# Nanobody design against a DUF5606 domain-containing protein

Target, a DUF5606 domain-containing protein: MSLEKILSISGKPGLYVLKVQTRTGFVAESLLDGKKITVSLKSNVSLLSEISIYTYESEKPLAEIMQNIAKRENNGQTISHKEDNATLLSYFREVLPEYDEERVYASDVKKIVSWYNTLQEKGLLVADAPAVAEEDTTPTTEEVVAEKAKAPAKKAKAKKE

Starting nanobody: QVQLQESGGGLVQPGGSLRLSCTASESKVPPKSMGWYRQISGKERELVARIWSFNDYTDYSDSVKGRFTITRDNTKNTVYLQMNSLKRGDTAVYYCNAIPAVISDTENIWGQGTQVTVSS

Here is the predicted structure of the unmutated complex.
């Protein structure tokens, strides 16, 4: 999952990429403005790869929901987080019909669509986009191309059979 | 709803040891952090130890460093607090705490508390 180094930090807007872990904290880079910050290990930090959304029967991983949105939007942007609450909730009902309407709020949906659009814009949602490990470590072998300071615009998602 | 099940409290002599355990149940969402707080009679609840799923970072209050060790069993949503070299000042109600890994960032789940008494 390409979300393994993507962080949400409580009290800070937007998403961050984990860059370096230090003895007393870690360095994270904002996806909003590219600025690096030092974050205490005591900070309330969430890895997007570990976040789930309540459904009536259980929970669904955010990463799976993001992939469903991407499929639905043909890997393009989705609705704006600035839409009104009724629009956001109606949209989310189409994305995850089983979501628990008593525990998932419009503010949660705002986060989901805002995060999706940020990650899509940065090219972090494609199946073989190891953006957080673009420089040295990745499970994909196509990272040699990305070392030239840009990923190919069309990564082949289809592995040949 | 997430529930915390605590065990391991009790009476112990100074210098003795206890191990507390706490299991998060009733949810398939693993907590993003779990830890222990304590309330000494007449004082505010204070952090004892916390472990985060992010890189297994651990945090300890100064009063317990070197004596207490927090560990986590990733497969059972369970956290343990090994308490060694117990002192009378460690007598308190110990509360398990969890922060669930859900999109909302407002939830904090507390256990019922378990009494630890270090005899005089």
């Amino acid at each position: 999952m390409s979300l393994e180094k993507i962080l949400s930090i409580s009290g800070k807007p937007g998403l961050y990429v984990l860059k370096v872990q230090t003895r007393t904290g870690f360095v994270a880079e904002s996806l909003l403005d590219g600025k690096k910050i030092t974050v205490s290990l005591k900070s309330n930090v969430s890895l997007l790869s570990e976040i789930s959304i309540y459904t009536y029967e259980s929970e669904k991983p955010l990463a799976e929901i993001m992939q469903n949105i991407a499929k639905r939007e043909n890997n393009g942007q989705t609705i704006s987080h600035k839409e009104d609450n009724a629009t956001l909730l109606s949209y989310f009902r189409e994305v995850l019909p089983e979501y628990d309407e008593e525990r998932v709020y419009a503010s949660d949906v705002k986060k989901i669509v805002s995060w999706y659009n940020t990650l899509q814009e940065k090219g972090l949602l494609v199946a073989d986009a190891p953006a957080v490990a673009e420089e040295d470590t990745t499970p994909t072998t196509e990272e040699v191309v990305a070392e030239k300071a840009k990923a190919p615009a069309k990564k082949a998602k289809a592995k040949k059979e | 709803q997430v529930q915390l099940q605590e065990s391991g409290g009790g009476l112990v002599q100074p210098g003795g040891s206890l191990r507390l355990s706490c299991t998060a149940s009733e949810s398939k969402v693993p907590p993003k952090s779990m830890g222990w707080y304590r309330q000494i009679s007449g004082k505010e609840r204070e952090l004892v130890a916390r472990i985060w799923s992010f890189n297994d970072y651990t945090d300890y209050s100064d009063s317990v460093k070197g004596r207490f060790t927090i560990t986590r069993d990733n497969t059972k949503n369970t956290v343990y607090l090994q308490m060694n070299s117990l002192k009378r000042g460690d007598t308190a109600v110990y509360y398990c705490n969890a922060i669930p890994a859900v999109i909302s960032d407002t939830e904090n789940i507390w256990g019922q508390g378990t009494q630890v008494t270090v005899s005089s």

In the starting complex, binder CDR3 runs along target Ser52, with binder Ile103 lodged among target Ile51, Ile53, Ile112 and Trp115. CDR2 covers target Gln21, Phe26, Leu41 and Leu47, while CDR1 reaches target Ser46 and Glu59. Residues are numbered sequentially along each chain, not by an antibody scheme.

All structures and binding outcomes here are computed predictions, not measurements.

## 1. D59K

This CDR2 mutation gives a far poorer predicted binder. Binder Asp59 packs against target Lys42 and forms a salt bridge with it, whereas the lysine candidate has no reliable pose. Replacing that attraction with like charges probably explains the loss.

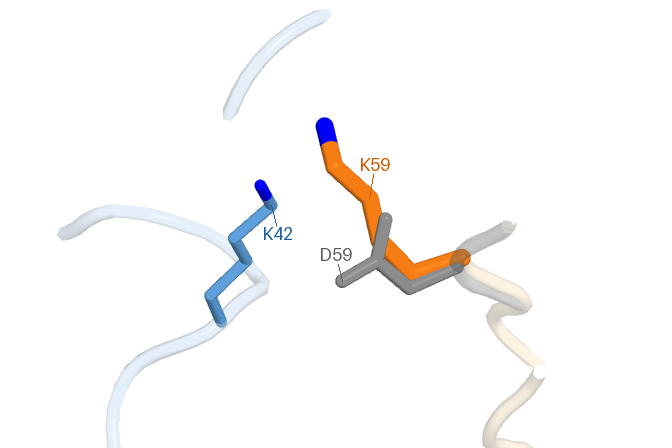
D59K overlaid on the earlier pose near target Lys42, with the old side chain gray, the new one orange and target residues blue. Each close-up shows one of several predicted models, with close polar atoms joined by dashes; some don't hold up in repeat predictions, and the text doesn't count them.

## 2. N55I

Predicted binding is essentially unchanged by N55I in CDR2, which is not kept. Binder Asn55 hydrogen-bonds to and rests against target Gln21; isoleucine gives up the bond but touches both Gln21 and Leu41. Contacts with target Lys42 and Lys111 also slip, so gains and losses may cancel.

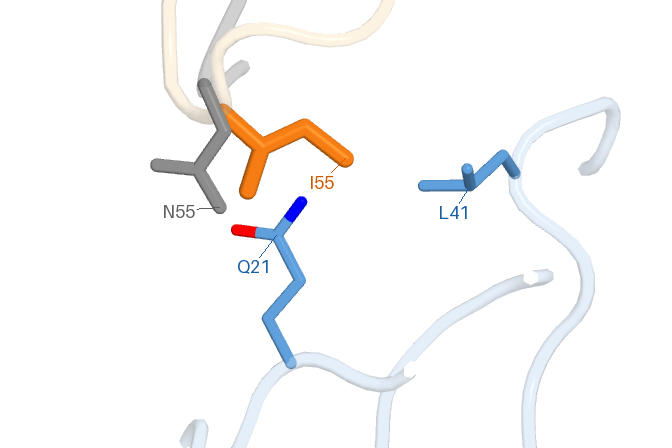
N55I with target Gln21 and Leu41.

## 3. K32H

The modelled interface improves with K32H in CDR1, making this the running best. Binder Lys32 hydrogen-bonds to target Asn44 and Ser46. Histidine bonds to target Ser46 and Glu50 and packs against both, as well as Leu47, suggesting that a compact polar ring fits better than a flexible chain. Binder Asp59 loses its salt bridge and now leans on target Leu41.

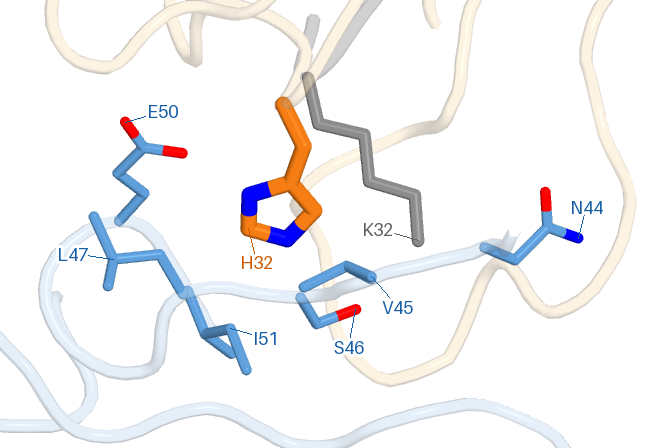
K32H with target Asn44, Ser46, Leu47 and Glu50.

## 4. W52I, S104N and D105G

Together, W52I in CDR2 and S104N and D105G in CDR3 are predicted to destabilize the complex. Binder Ile52 loses the tryptophan's contact with target Val45. Binder Asn104 retains the serine's hydrogen bonds to target Asp108 and the Arg103 backbone, but neither it nor Gly105 preserves the contacts with target Tyr54. The pose shifts, and this candidate alone cannot separate the causes.

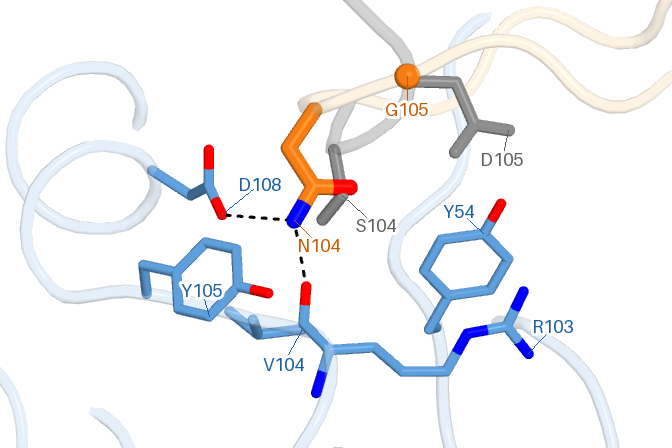
S104N and D105G with target Tyr54, Arg103 and Asp108.

## 5. D56G

D56G in CDR2 makes the nanobody less likely to bind, by the model. Neither residue touches the target consistently, so contacts do not explain the result. Glycine may loosen the loop.

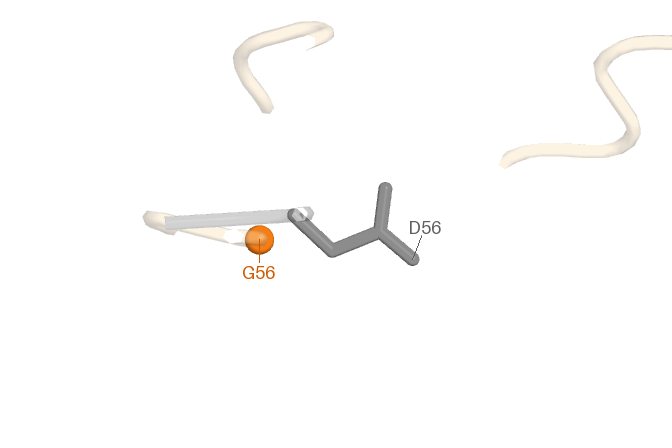
D56G, with no target residue near enough to draw.

## 6. F54L

With F54L in CDR2, the candidate is predicted to bind much more weakly. Binder Phe54 sits against target Phe26 and Leu47, and the leucine version finds no dependable pose. With its neighbors unchanged, the smaller side chain may leave this hydrophobic patch underfilled.

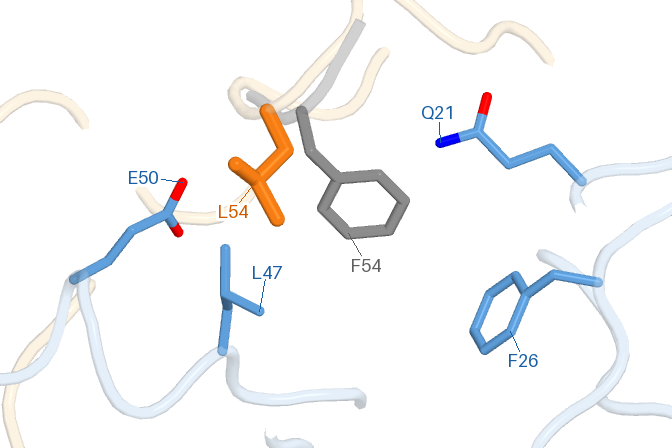
F54L overlaid on the earlier pose, with target Phe26 and Leu47.

## 7. S27T, Y57P and I103L

These mutations, in CDR1, CDR2 and CDR3 respectively, yield a poorer predicted binder. Binder Thr27 preserves the serine's hydrogen bond to target Glu59, and binder Leu103 keeps the isoleucine's contacts except with target Lys111. Binder Tyr57 packs on target Gly25 and Leu41 and bonds to the backbone of Thr22, Arg23 and Gly25; proline trades all this for contact with target Gln21. That makes Y57P a plausible but unproven cause.

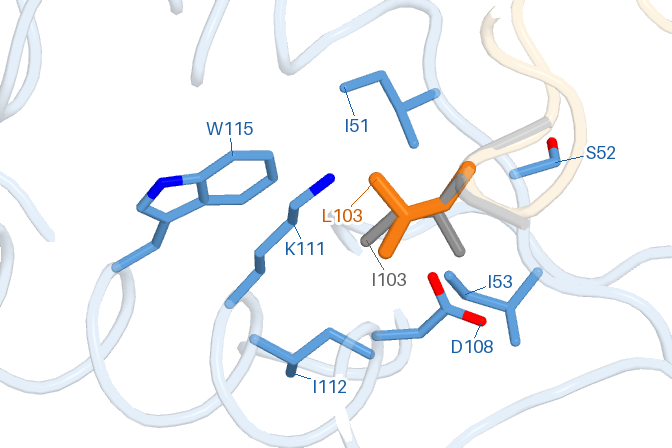
I103L with target Ile51, Ile53, Lys111, Ile112 and Trp115.

## 8. K28P

The modelled interface deteriorates with K28P in CDR1. Proline packs against target Glu59, which binder Lys28 only grazes. However, binder Val29 leaves target Ser52 and binder Asp105 leaves target Tyr54, suggesting that the rigid ring disturbs more than it adds.

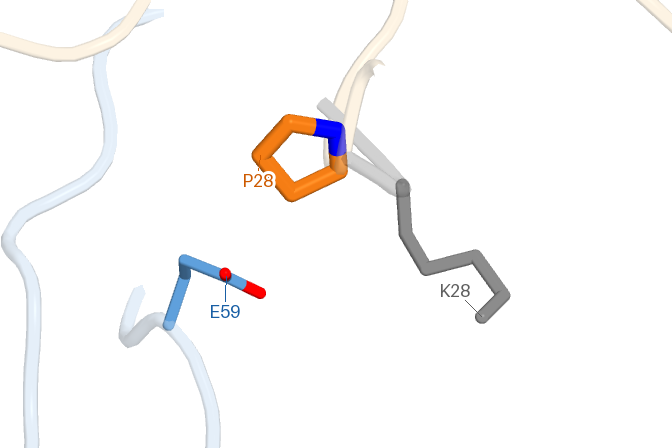
K28P with target Glu59.

## 9. F54L, D59L and N108G

Combining F54L and D59L in CDR2 with N108G in CDR3 is predicted to destabilize the complex severely. Beforehand, binder Phe54 meets target Phe26 and Leu47, binder Asp59 meets target Leu41, and binder Asn108 brushes target Asn44. No trustworthy pose remains. F54L is as damaging alone, so little can be inferred about its companions.

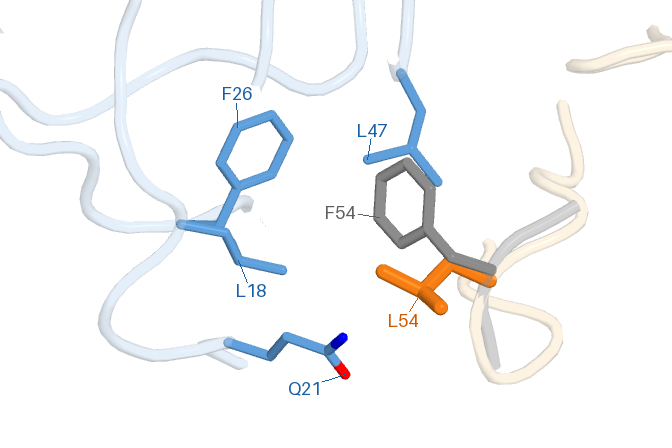
F54L overlaid on the earlier pose, with target Leu18, Gln21, Phe26 and Leu47.

## 10. D59R

By the model, D59R in CDR2 is far less likely to bind. Binder Asp59 rests on target Leu41, and arginine leaves the pose undetermined. Although the running best lacks the original salt bridge, target Lys42 and Arg23 lie nearby and may repel a long cationic side chain, consistent with D59K.

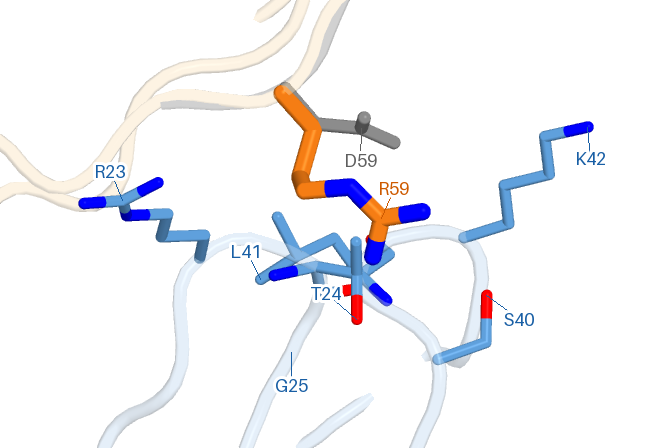
D59R overlaid on the earlier pose, with target Arg23, Leu41 and Lys42.

## 11. S104G

S104G in CDR3 produces a much poorer predicted binder. Binder Ser104 packs against target Tyr54 and hydrogen-bonds to Asp108 and the Arg103 backbone; glycine merely skims Asp108. Binder Ile103 also loses target Ile51, so the serine probably helps seat its neighbor.

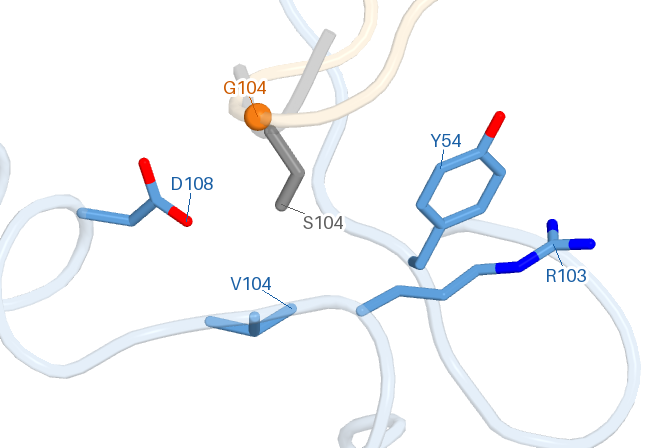
S104G with target Tyr54, Arg103 and Asp108.

## 12. S53G

The modelled interface deteriorates sharply with S53G in CDR2. Binder Ser53 hydrogen-bonds to target Glu50, which glycine hardly reaches, and neighboring contacts with target Gly25 and Leu41 disappear. The hydroxyl appears both to satisfy the carboxylate and to steady the loop.

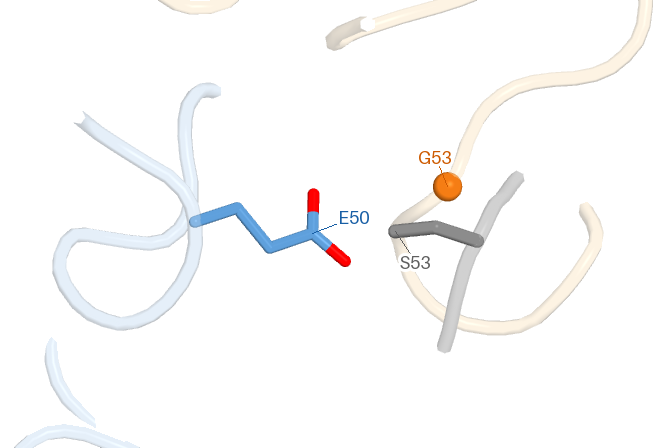
S53G with target Glu50.

## 13. A101K

Much weaker binding is predicted for A101K in CDR3. Binder Ala101 touches target Glu50 and makes a backbone-to-backbone hydrogen bond with target Ser52. Lysine gives no credible pose despite the nearby acid, perhaps because this enclosed position accommodates a charged group badly.

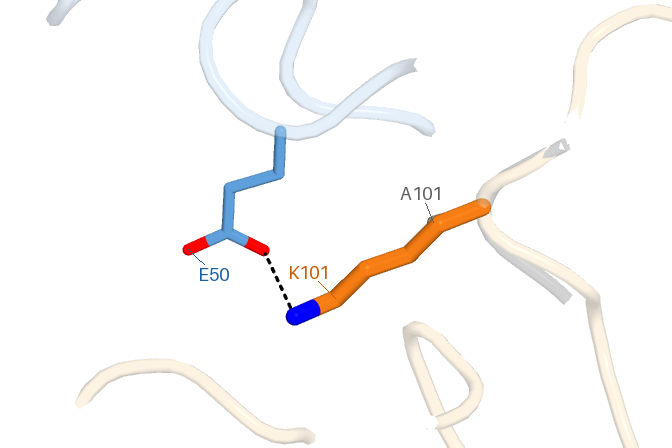
A101K with target Glu50.

## 14. W52Y

This CDR2 substitution is predicted to destabilize the complex greatly. Binder Trp52 packs against target Val45, while the tyrosine candidate has no settled pose. Aromatic character is apparently insufficient; the indole's size and shape may matter.

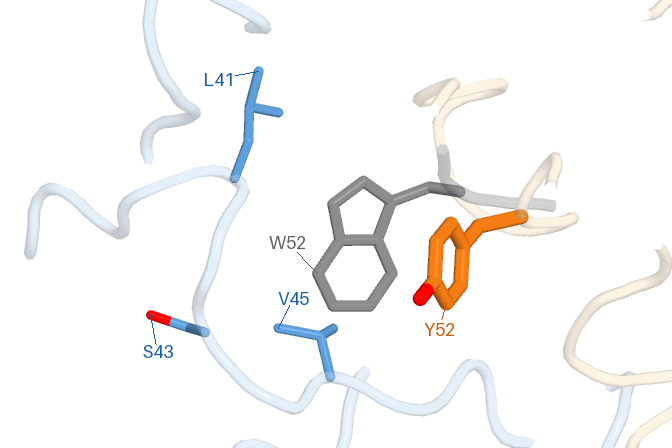
W52Y with target Leu41, Ser43 and Val45.

## 15. W52I

On its own, W52I in CDR2 is a poorer predicted binder. Isoleucine loses the tryptophan's hold on target Val45, the pose moves, and binder His32 no longer packs against target Ser46 and Leu47. The large ring probably helps position the binder, and its loss could account for candidate 4.

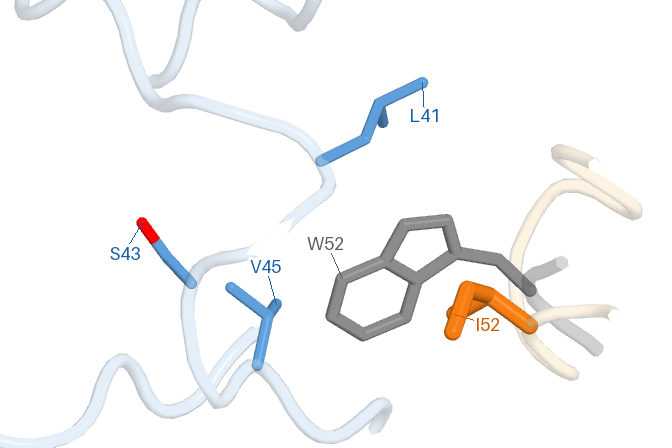
W52I with target Leu41, Ser43 and Val45.

## 16. F54L, N55L and A101L

With F54L and N55L in CDR2 and A101L in CDR3, the candidate is predicted to bind more tightly and becomes the running best. Binder Leu54 keeps target Phe26 and Leu47 and adds Val45. Binder Leu55 packs against target Gln21 and Phe26, where asparagine only brushed Gln21. Binder Leu101 retains the alanine's contacts and adds target Ser46 and Ile51.

The pose shifts, bringing CDR1 onto target Pro61. Since F54L alone is strongly unfavorable, the other leucines probably supply packing that compensates for the missing ring. No single mutation can take the credit.

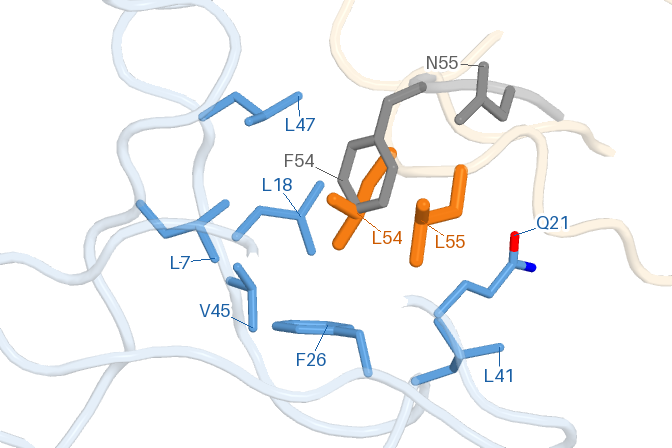
F54L and N55L with target Gln21, Phe26, Val45 and Leu47.

## 17. V29I, L101W and E107K

V29I in CDR1, with L101W and E107K in CDR3, leaves the nanobody far less likely to bind, by the model. Binder Ile29 touches target Glu50 and Pro61 as valine does. Binder Trp101 keeps target Ile51 and the backbone bond to Ser52 but loses Ser46 and Glu50. Binder Lys107 removes the glutamate's like-charge approach to target Glu59, yet only grazes target Tyr54. An oversized residue at binder position 101 is one possible cause, though not isolated.

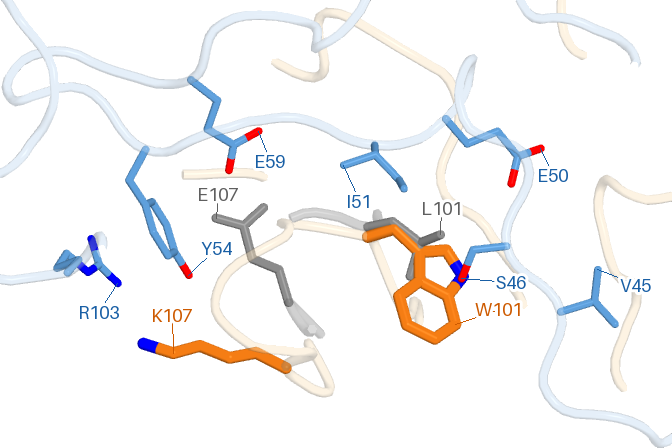
L101W and E107K with target Ser46, Glu50, Ile51, Tyr54 and Glu59.

## 18. V102F

V102F in CDR3 is predicted to stabilize the complex and is kept. Binder Val102 packs against target Ile53 and Tyr54, whereas phenylalanine spans target Ser52, Tyr54 and Glu59. Binder Ile103 regains its backbone hydrogen bond to target Lys111. Binder Glu107 moves away from target Glu59 to meet Tyr54 and form a salt bridge with target Arg103. The broader ring seems to improve the seating of the whole loop.

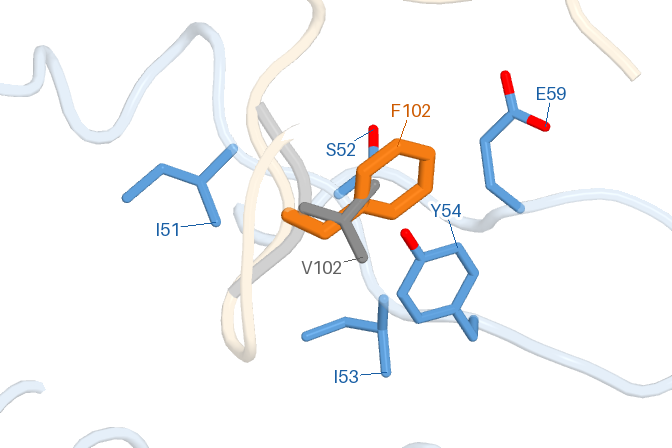
V102F with target Ser52, Ile53, Tyr54 and Glu59.

## The resulting design

Candidate 18 is the overall best, carrying K32H, F54L, N55L, A101L and V102F. It is a far better predicted binder than the starting nanobody, and its interface is modelled with confidence.

Final nanobody: QVQLQESGGGLVQPGGSLRLSCTASESKVPPHSMGWYRQISGKERELVARIWSLLDYTDYSDSVKGRFTITRDNTKNTVYLQMNSLKRGDTAVYYCNAIPLFISDTENIWGQGTQVTVSS

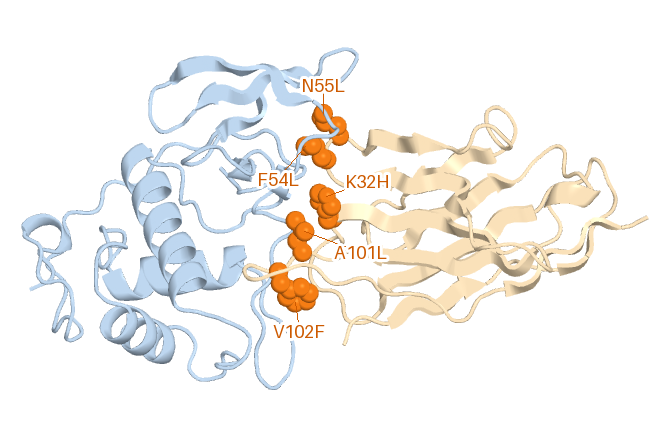
The final complex, with the target pale blue, the binder pale orange and side chains that differ from the start as orange spheres.

## What this target wants

The predictions favor a CDR3 whose backbone pairs with target Ser52, carrying leucine at binder position 101, an aromatic ring at 102 against target Tyr54, and isoleucine at 103 in the pocket of target Ile51, Ile53, Ile112 and Trp115. Ile103 is supported mainly by its persistent contacts, since it is never varied alone. In CDR2, they favor tryptophan at binder position 52 and hydrophobic coverage of target Phe26 and Leu47. Leucine at binder position 54 succeeds only alongside Leu55 and Leu101.

Polar side chains complete the favored interface: binder His32 and Ser53 engage target Glu50, binder Ser104 bonds to the target Arg103 backbone, and binder Asp105 and Glu107 meet target Tyr54.

The predictions disfavor positive charge at binder position 59, lysine at 101, glycine at 53, 56 or 104, proline at 28, and isoleucine or tyrosine at 52. Proline at binder position 57 and tryptophan at 101 are also suspect, though each is tested only in combination.